# Nanobody mutations against a Patescibacteria HEPN domain protein

A lysine near the target's C-terminus marks this site, lying on a helix between a phenylalanine and a glutamate, with an acidic helix nearby. The target is a HEPN domain-containing protein from the Patescibacteria group, and the binder was a nanobody, numbered here sequentially along its chain. All structures and outcomes were computed, and none was tested experimentally.

Target: MKNYENLNPTKEEITTLIESAEGRIKSAKVLLKEQQYRDAISRSYYAFLDAAKALLLTKGKTAKTHEGVLSLFGLEFGKSGEVPKELFRFYKRVKKDREEADYEFLRKFSKSETEEAIKMAEKFVSFIGKKIET

Starting nanobody: QVQLVESGGGLVQAGGSLRLSCTASGRTSSILTMAWFRQAPGKEREFLATVIWSDGSTYYMDSVKGRFTISRDKGKNTVYLQMDSLKPEDTAVYYCTAATSYSARGRYWGQGTQVTVSS

Folding the sequences together gives this model.
């Protein structure tokens, strides 16, 4: 029997995931300033992934793959309207952008596309952080 | 590190309007977002609206979209909630929050201001 009343592993893991998501947004902004648009897109995507994992943990759910996280997130929060459809569309859009950034070497990303991905990530992570407080 | 003072609550008739204010002090340069929540007696705390501090972009929950407007004045470190077309079900304690992080560790809360909407 464990005496860990001052330890809350799931709540701590949720908090750590949101902080990781925040760190990824900060990294994306640095990369934007350095005109490293592909890398900034990738970091923006990982902010979505970490935040989605955090919200899933509030329901005791996890997934092992990026597509698994997206699918489970849609099932748990998209159908119910607990996460607005606009934010779910942002997640899917930036995930696709990251796949293009990582695997399509002829695809070029503009500054404005990169700025938009970062803004979408900020809105998503901010919403998830607030949703967890309800 | 961040202190929040709400004002503007009170009693108002259904269909009326009210404007809440919340001023932040302390380490305000690190604020990422400010937001409004509410909690009616016997109900769970409800997120309403948020503003991203750097660019002023906003987000609303469906329950208040079209009736409530969040805005900010960066120079005064103040966020506002304009509440129009108020209904008795809007009766609650309204809380201002500020976030210096998106996690719970960086969220600060005001003491709340009562809004009562009578028919």
């Amino acid at each position: 029997m464990k005496n860990y009343e001052n330890l809350n592993p799931t709540k701590e893991e949720i908090t750590t995931l949101i902080e990781s998501a925040e760190g990824r947004i900060k990294s994306a902004k640095v990369l934007l300033k350095e005109q490293q648009y592909r890398d900034a897109i990738s970091r923006s995507y990982y902010a979505f992934l970490d935040a989605a994992k955090a919200l899933l943990l509030t329901k005791g759910k996890t997934a092992k793959t990026h597509e698994g996280v997206l699918s489970l997130f849609g099932l748990e929060f998209g159908k119910s309207g607990e996460v607005p459809k606009e934010l779910f569309r942002f997640y899917k859009r930036v995930k696709k952008d990251r796949e293009e950034a990582d695997y399509e070497f002829l695809r070029k990303f503009s500054k404005s596309e990169t700025e938009e991905a970062i803004k979408m990530a900020e809105k998503f992570v901010s919403f998830i952080g607030k949703k967890i407080e309800t | 590190q961040v202190q929040l003072v709400e004002s503007g609550g009170g009693l108002v008739q259904a269909g009326g309007s009210l404007r809440l204010s919340c001023t932040a002090s302390g380490r305000t340069s690190s604020i990422l977002t400010m937001a409004w929540f509410r909690q009616a007696p016997g109900k769970e705390r409800e997120f309403l609206a948020t503003v991203i501090w750097s660019d002023g972009s906003t987000y609303y929950m469906d329950s208040v979209k079209g009736r409530f407007t969040i805005s900010r004045d960066k120079g005064k470190n103040t966020v506002y909630l304009q509440m129009d077309s108020l209904k008795p079900e809007d009766t609650a304690v309204y809380y201002c929050t500020a976030a210096t992080s998106y996690s719970a560790r960086g969220r600060y809360w005001g003491q709340g201001t009562q809004v009562t909407v009578s028919s």

In the starting model, the nanobody's Thr33, Ala35, Phe37, Phe47 and Thr50 surrounded that lysine, target Lys130. CDR3 reached target Glu12, Glu19 and Glu22, while CDR2 and the framework covered target Phe127. This design served as the first lead.

## 1. Positions 102 and 105

Arginine in place of Tyr102, with histidine in place of Arg105, was predicted to weaken binding greatly. Tyr102 had packed against target Glu22, Val125 and Ser126, and Arg105 had formed salt bridges with target Glu12 and Glu19. The variant could not be placed reliably. Losing either the aromatic ring or the long, charged side chain could have been responsible.

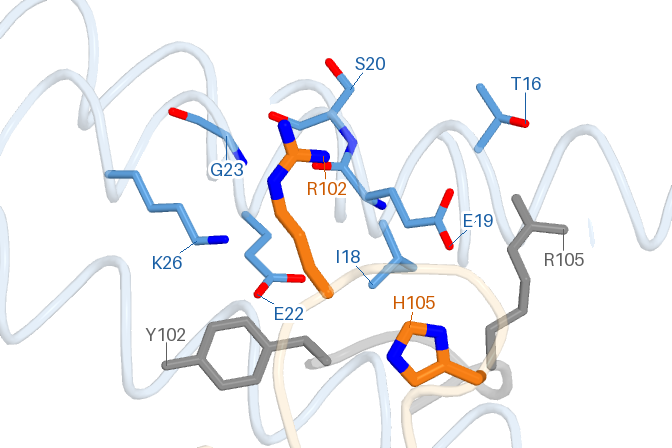
Arginine in place of Tyr102 and histidine in place of Arg105, overlaid on the earlier pose near target Glu19 and Glu22, with old side chains gray, new ones orange and target residues blue. Each close-up shows one of several predicted models, with close polar atoms joined by dashes; the discussion ignores those that don't recur across predictions.

## 2. Positions 103 and 107

Tyrosines in place of both Ser103 and Arg107 came out behind in the prediction. Ser103 had packed on target Ile18 and Glu19 and hydrogen-bonded to the latter. Arg107 had rested on target Glu133, close to the like charge of Lys130. The new pose was uncertain, and this variant alone could not separate the mutations.

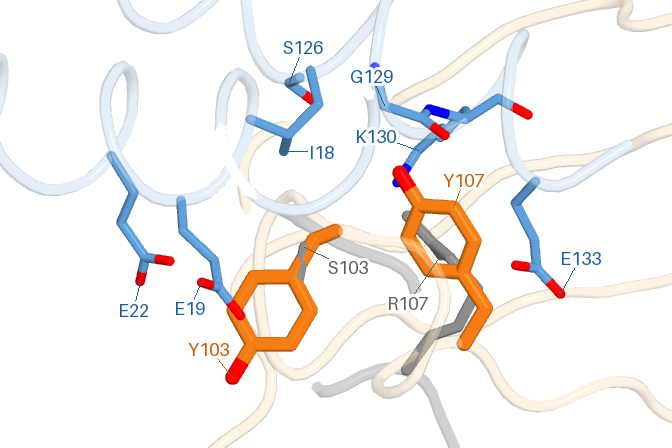
Tyrosines in place of Ser103 and Arg107, with target Ile18, Glu19, Lys130 and Glu133.

## 3. Position 100

The calculation disfavored serine in place of Thr100. The threonine had only grazed target Glu22, and the variant had no dependable pose, so contacts did not explain the loss. The missing methyl group may have supported the shape of CDR3.

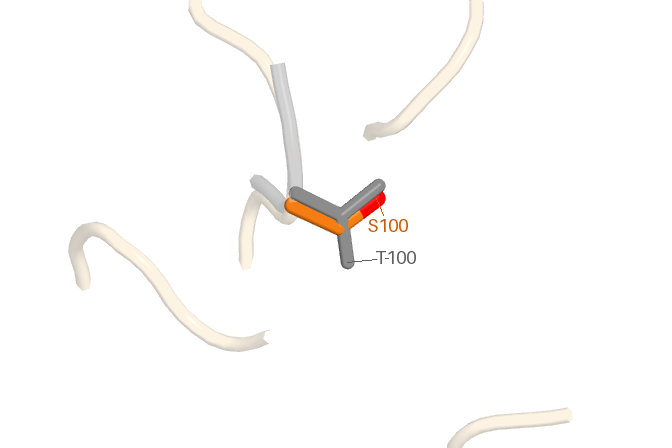
Serine in place of Thr100, with no target residue near enough to draw.

## 4. Position 105

Lysine in place of Arg105 was expected to reduce affinity sharply. The arginine had bridged target Glu12 and Glu19 while lying against Thr15, and no convincing pose emerged without it. Since lysine keeps the charge, the site probably needed the reach and broader hydrogen bonding of the guanidinium group.

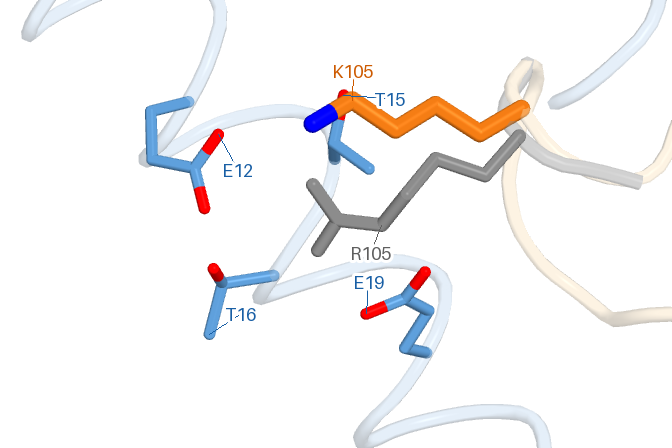
Lysine in place of Arg105, overlaid on the earlier pose beside target Glu12, Thr15 and Glu19.

## 5. Position 57

With glutamine in place of Ser57, the design fell far behind in the prediction. This CDR2 serine had made only marginal contact with target Lys123, and the variant's placement was unreliable. So little contact could not account for so large a loss.

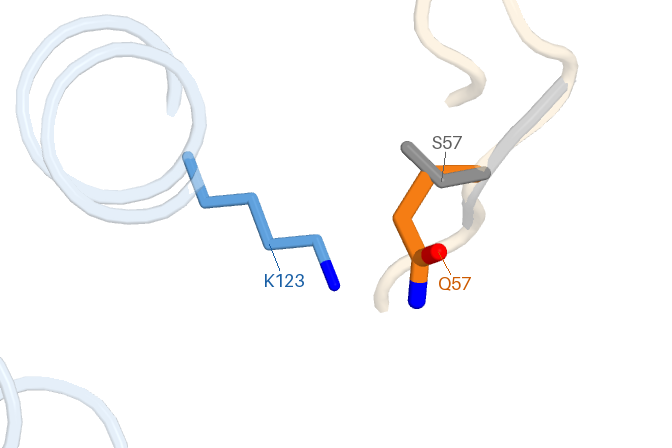
Glutamine in place of Ser57, overlaid on the earlier pose near target Lys123.

## 6. Position 50

Glutamine in place of Thr50 was predicted to weaken binding. The CDR2 threonine had packed against target Lys130 and hydrogen-bonded to it. Glutamine can also accept a hydrogen bond, but its length may have suited this enclosed space poorly. The modelled pose was too uncertain to tell.

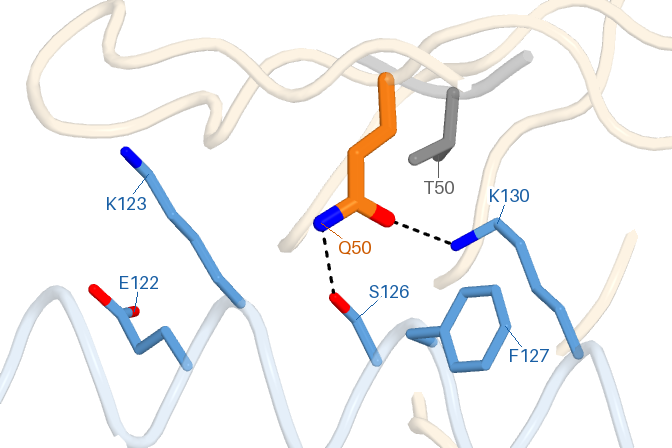
Glutamine in place of Thr50, with target Ser126, Phe127 and Lys130.

## 7. Positions 33 and 102

Alanine in place of Thr33, together with lysine in place of Tyr102, was strongly disfavored by the calculation. The first removed a CDR1 hydroxyl that had bonded to target Lys130, and the second removed the ring lying on target Val125 and Ser126. No trustworthy pose resulted, and either loss could have mattered.

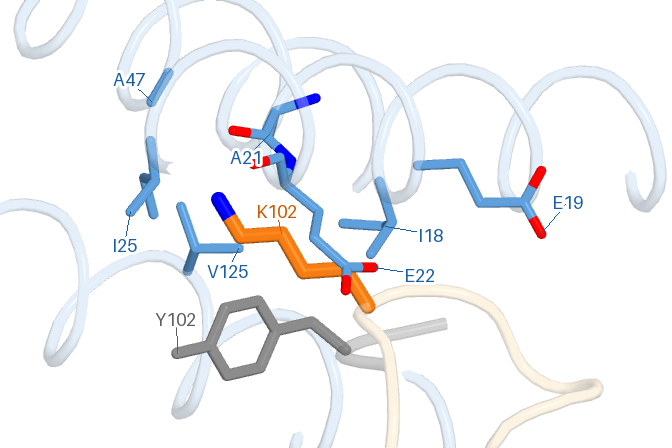
Lysine in place of Tyr102, overlaid on the earlier pose near target Ile18, Glu22 and Val125.

## 8. Position 107

On its own, tyrosine in place of Arg107 was predicted to strengthen binding, and the variant became the current lead. The tyrosine kept the packing on target Glu133, added packing on Lys130 and hydrogen-bonded to the backbone of Gly129 and Lys130. Exchanging a positive charge beside that lysine for a neutral ring probably relieved repulsion. Elsewhere, the nanobody's Tyr102 gained a hydrogen bond to target Glu122, while its Thr50 lost contact with Lys130.

This result also pointed to Tyr103 as the liability in variant 2, perhaps because a ring was too bulky for the serine's place.

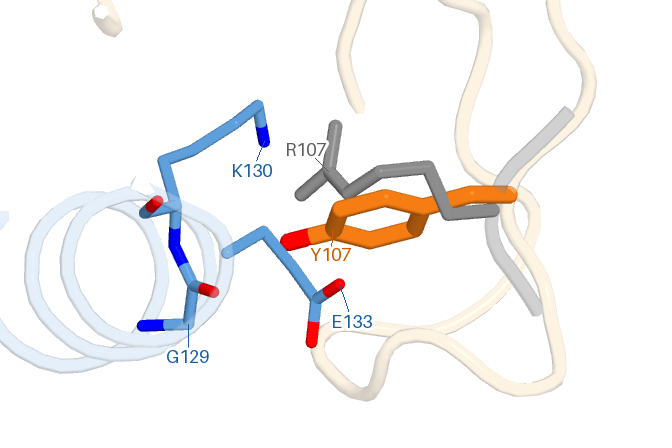
Tyrosine in place of Arg107, with target Gly129, Lys130 and Glu133.

## 9. Position 33

Aspartate in place of Thr33 came out far behind the current lead in the prediction. The threonine had hydrogen-bonded to target Lys130. Although a carboxylate could in principle pair with that lysine, the variant found no reliable pose, and the contacts offered no explanation.

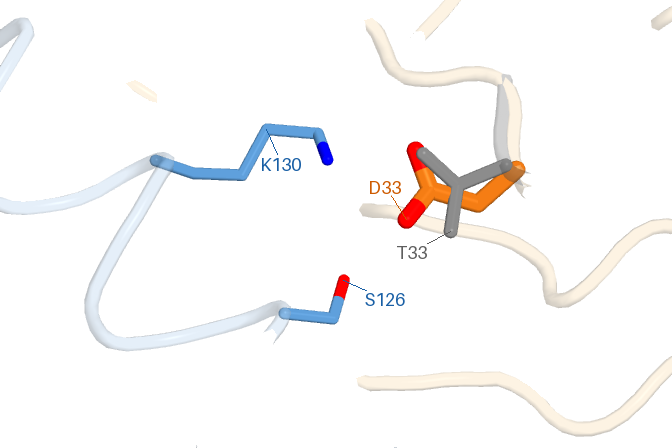
Aspartate in place of Thr33, overlaid on the earlier pose near target Ser126 and Lys130.

## 10. Positions 32 and 105

A steep drop in affinity was expected with lysines in place of Leu32 and Arg105. Leu32 in CDR1 had scarcely reached target Glu22, whereas Arg105 had packed on target Thr15 and paired with Glu19. The new complex was poorly defined. Lys105 had already been costly alone, so little could be inferred about Lys32.

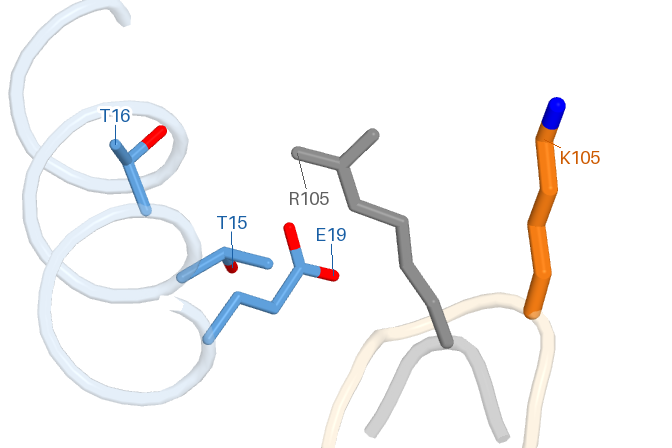
Lysine in place of Arg105, overlaid on the earlier pose near target Thr15, Thr16 and Glu19.

## 11. Positions 59 and 103

The calculation heavily disfavored lysine in place of Tyr59 combined with histidine in place of Ser103. Tyr59 in CDR2 had covered a hydrophobic patch of target Pro84, Leu87 and Phe127, an unpromising setting for a charge. Histidine put a ring where the small serine had bonded to target Glu19. Both were plausible causes, and the doubtful pose could not distinguish them.

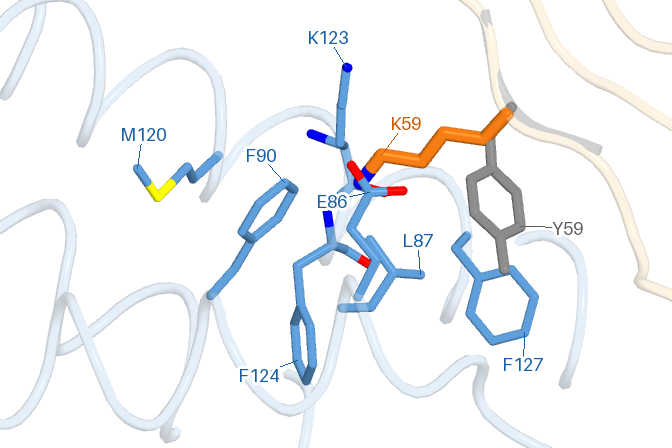
Lysine in place of Tyr59, overlaid on the earlier pose near target Leu87, Lys123 and Phe127.

## 12. Positions 100 and 105

Isoleucine in place of Thr100, paired with lysine in place of Arg105, was predicted to weaken binding severely. Thr100 had only brushed target Glu22, while Arg105 had supplied a salt bridge to target Glu19. The variant did not settle into a credible pose. Lys105 could have explained the result, leaving the isoleucine's effect unknown.

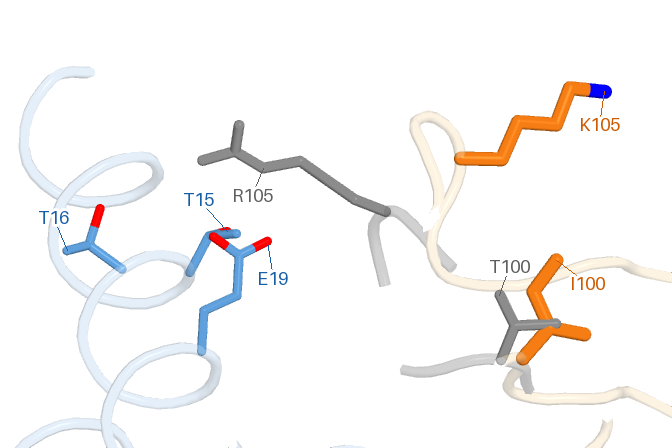
Isoleucine in place of Thr100 and lysine in place of Arg105, overlaid on the earlier pose with target Thr15, Thr16 and Glu19.

## 13. Positions 33 and 104

Aspartate in place of Thr33, now with arginine in place of Ala104, came out far ahead in the prediction, and both mutations entered the current lead. Where threonine had offered a hydrogen bond, Asp33 formed a salt bridge with target Lys130 and also bonded to Ser126. Ala104 had packed on target Glu133, but Arg104 hydrogen-bonded to target Thr15. The nanobody's Tyr59 left target Pro84, gaining packing and a hydrogen bond at Ser126 and a bond to the Phe127 backbone.

Asp33 alone had fared very poorly on the same lead, so adding Arg104 reversed the outcome. The arginine may have anchored CDR3 on the acidic helix in a pose that let the aspartate pair. It was never tried alone, so the benefit of Asp33 itself remained unknown.

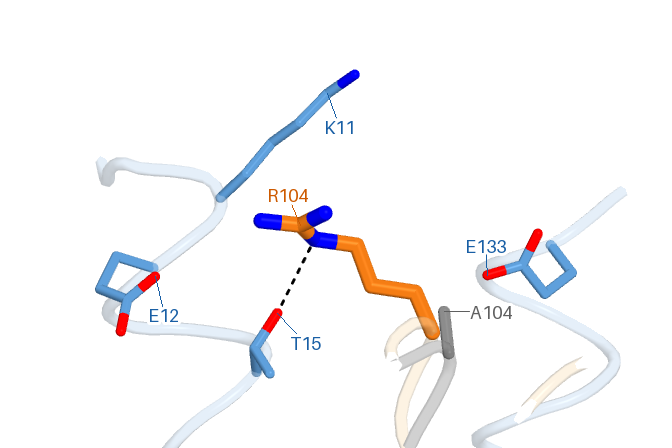
Arginine in place of Ala104, with target Lys11, Glu12, Thr15 and Glu133.

## 14. Position 52

Valine in place of Ile52 was expected to reduce affinity. The CDR2 isoleucine had packed on target Glu122, whereas the shorter valine only skimmed Lys123 and Ser126. The nanobody's Tyr59 also lost its contacts with target Ser126 and its bond to the Phe127 backbone. New contacts from Ser57 to target Lys123, Met61 to target Lys131 and Arg105 to target Glu19 apparently did not compensate.

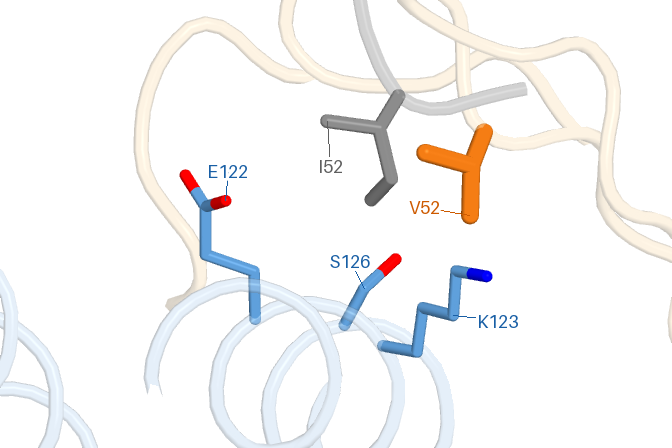
Valine in place of Ile52, with target Glu122, Lys123 and Ser126.

## 15. Positions 102 and 104

Arginine in place of Tyr102, with serine in place of Arg104, was strongly disfavored by the calculation. Tyr102 had packed on target Glu22, Glu122, Val125 and Ser126, with its backbone bonded to Glu22 and its side chain to Glu122. Arg104 had bonded to target Thr15. The variant's pose was unresolved, and either removal could have unsettled CDR3.

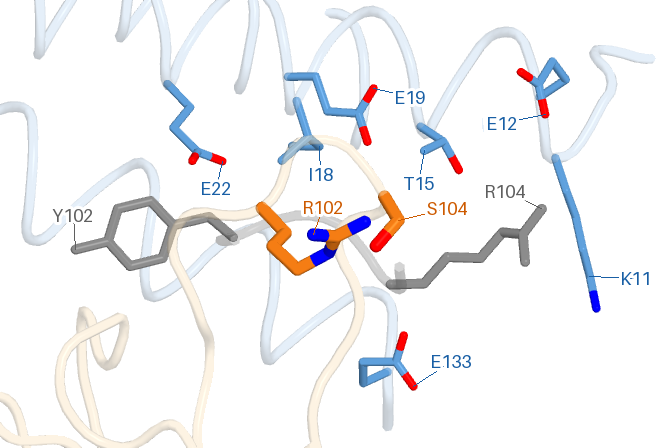
Arginine in place of Tyr102 and serine in place of Arg104, overlaid on the earlier pose near target Thr15, Glu19 and Glu22.

## The resulting design

Variant 13 was the best overall, carrying aspartate in place of Thr33, arginine in place of Ala104 and tyrosine in place of Arg107. It was predicted to bind far more strongly than the starting nanobody, with a confidently modelled interface.

Final nanobody: QVQLVESGGGLVQAGGSLRLSCTASGRTSSILDMAWFRQAPGKEREFLATVIWSDGSTYYMDSVKGRFTISRDKGKNTVYLQMDSLKPEDTAVYYCTAATSYSRRGYYWGQGTQVTVSS

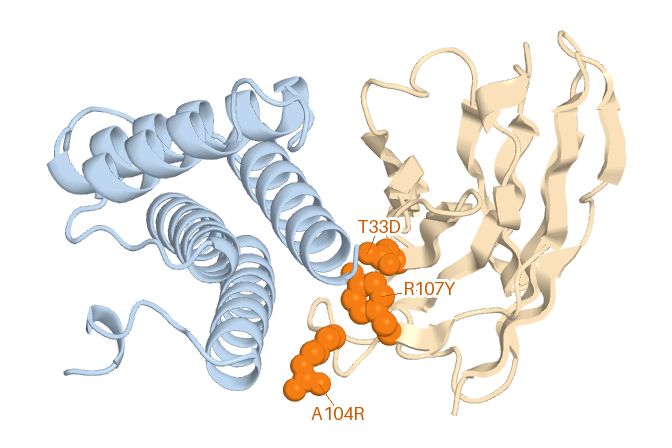
The final complex, with the target pale blue, the nanobody pale orange and the side chains that differ from the start as orange spheres.

## What this target wants

Around target Lys130, the predictions favored neutral packing from the nanobody's Ala35, Phe37, Phe47 and a compact Thr50, with tyrosine rather than arginine at 107. Aspartate at 33 was favored only alongside Arg104.

Along the target's acidic helix, they favored arginines at 104 and 105, reaching Glu12, Thr15 and Glu19. Small hydroxyl residues at 101 and 103 bonded to target Glu22 and Glu19. On the target surface from Glu122 to Phe127, the preferred design used Ile52, Tyr59 and Tyr102, although the two tyrosines were only replaced in double mutants.

The calculations argued against lysine at 105, rings at 103, positive charges at 59 or 102, and valine at 52, with the evidence at 59, 102 and 103 coming from paired mutations. They also disfavored glutamine at 50 or 57 and serine at 100, so even positions with little target contact were not free to vary.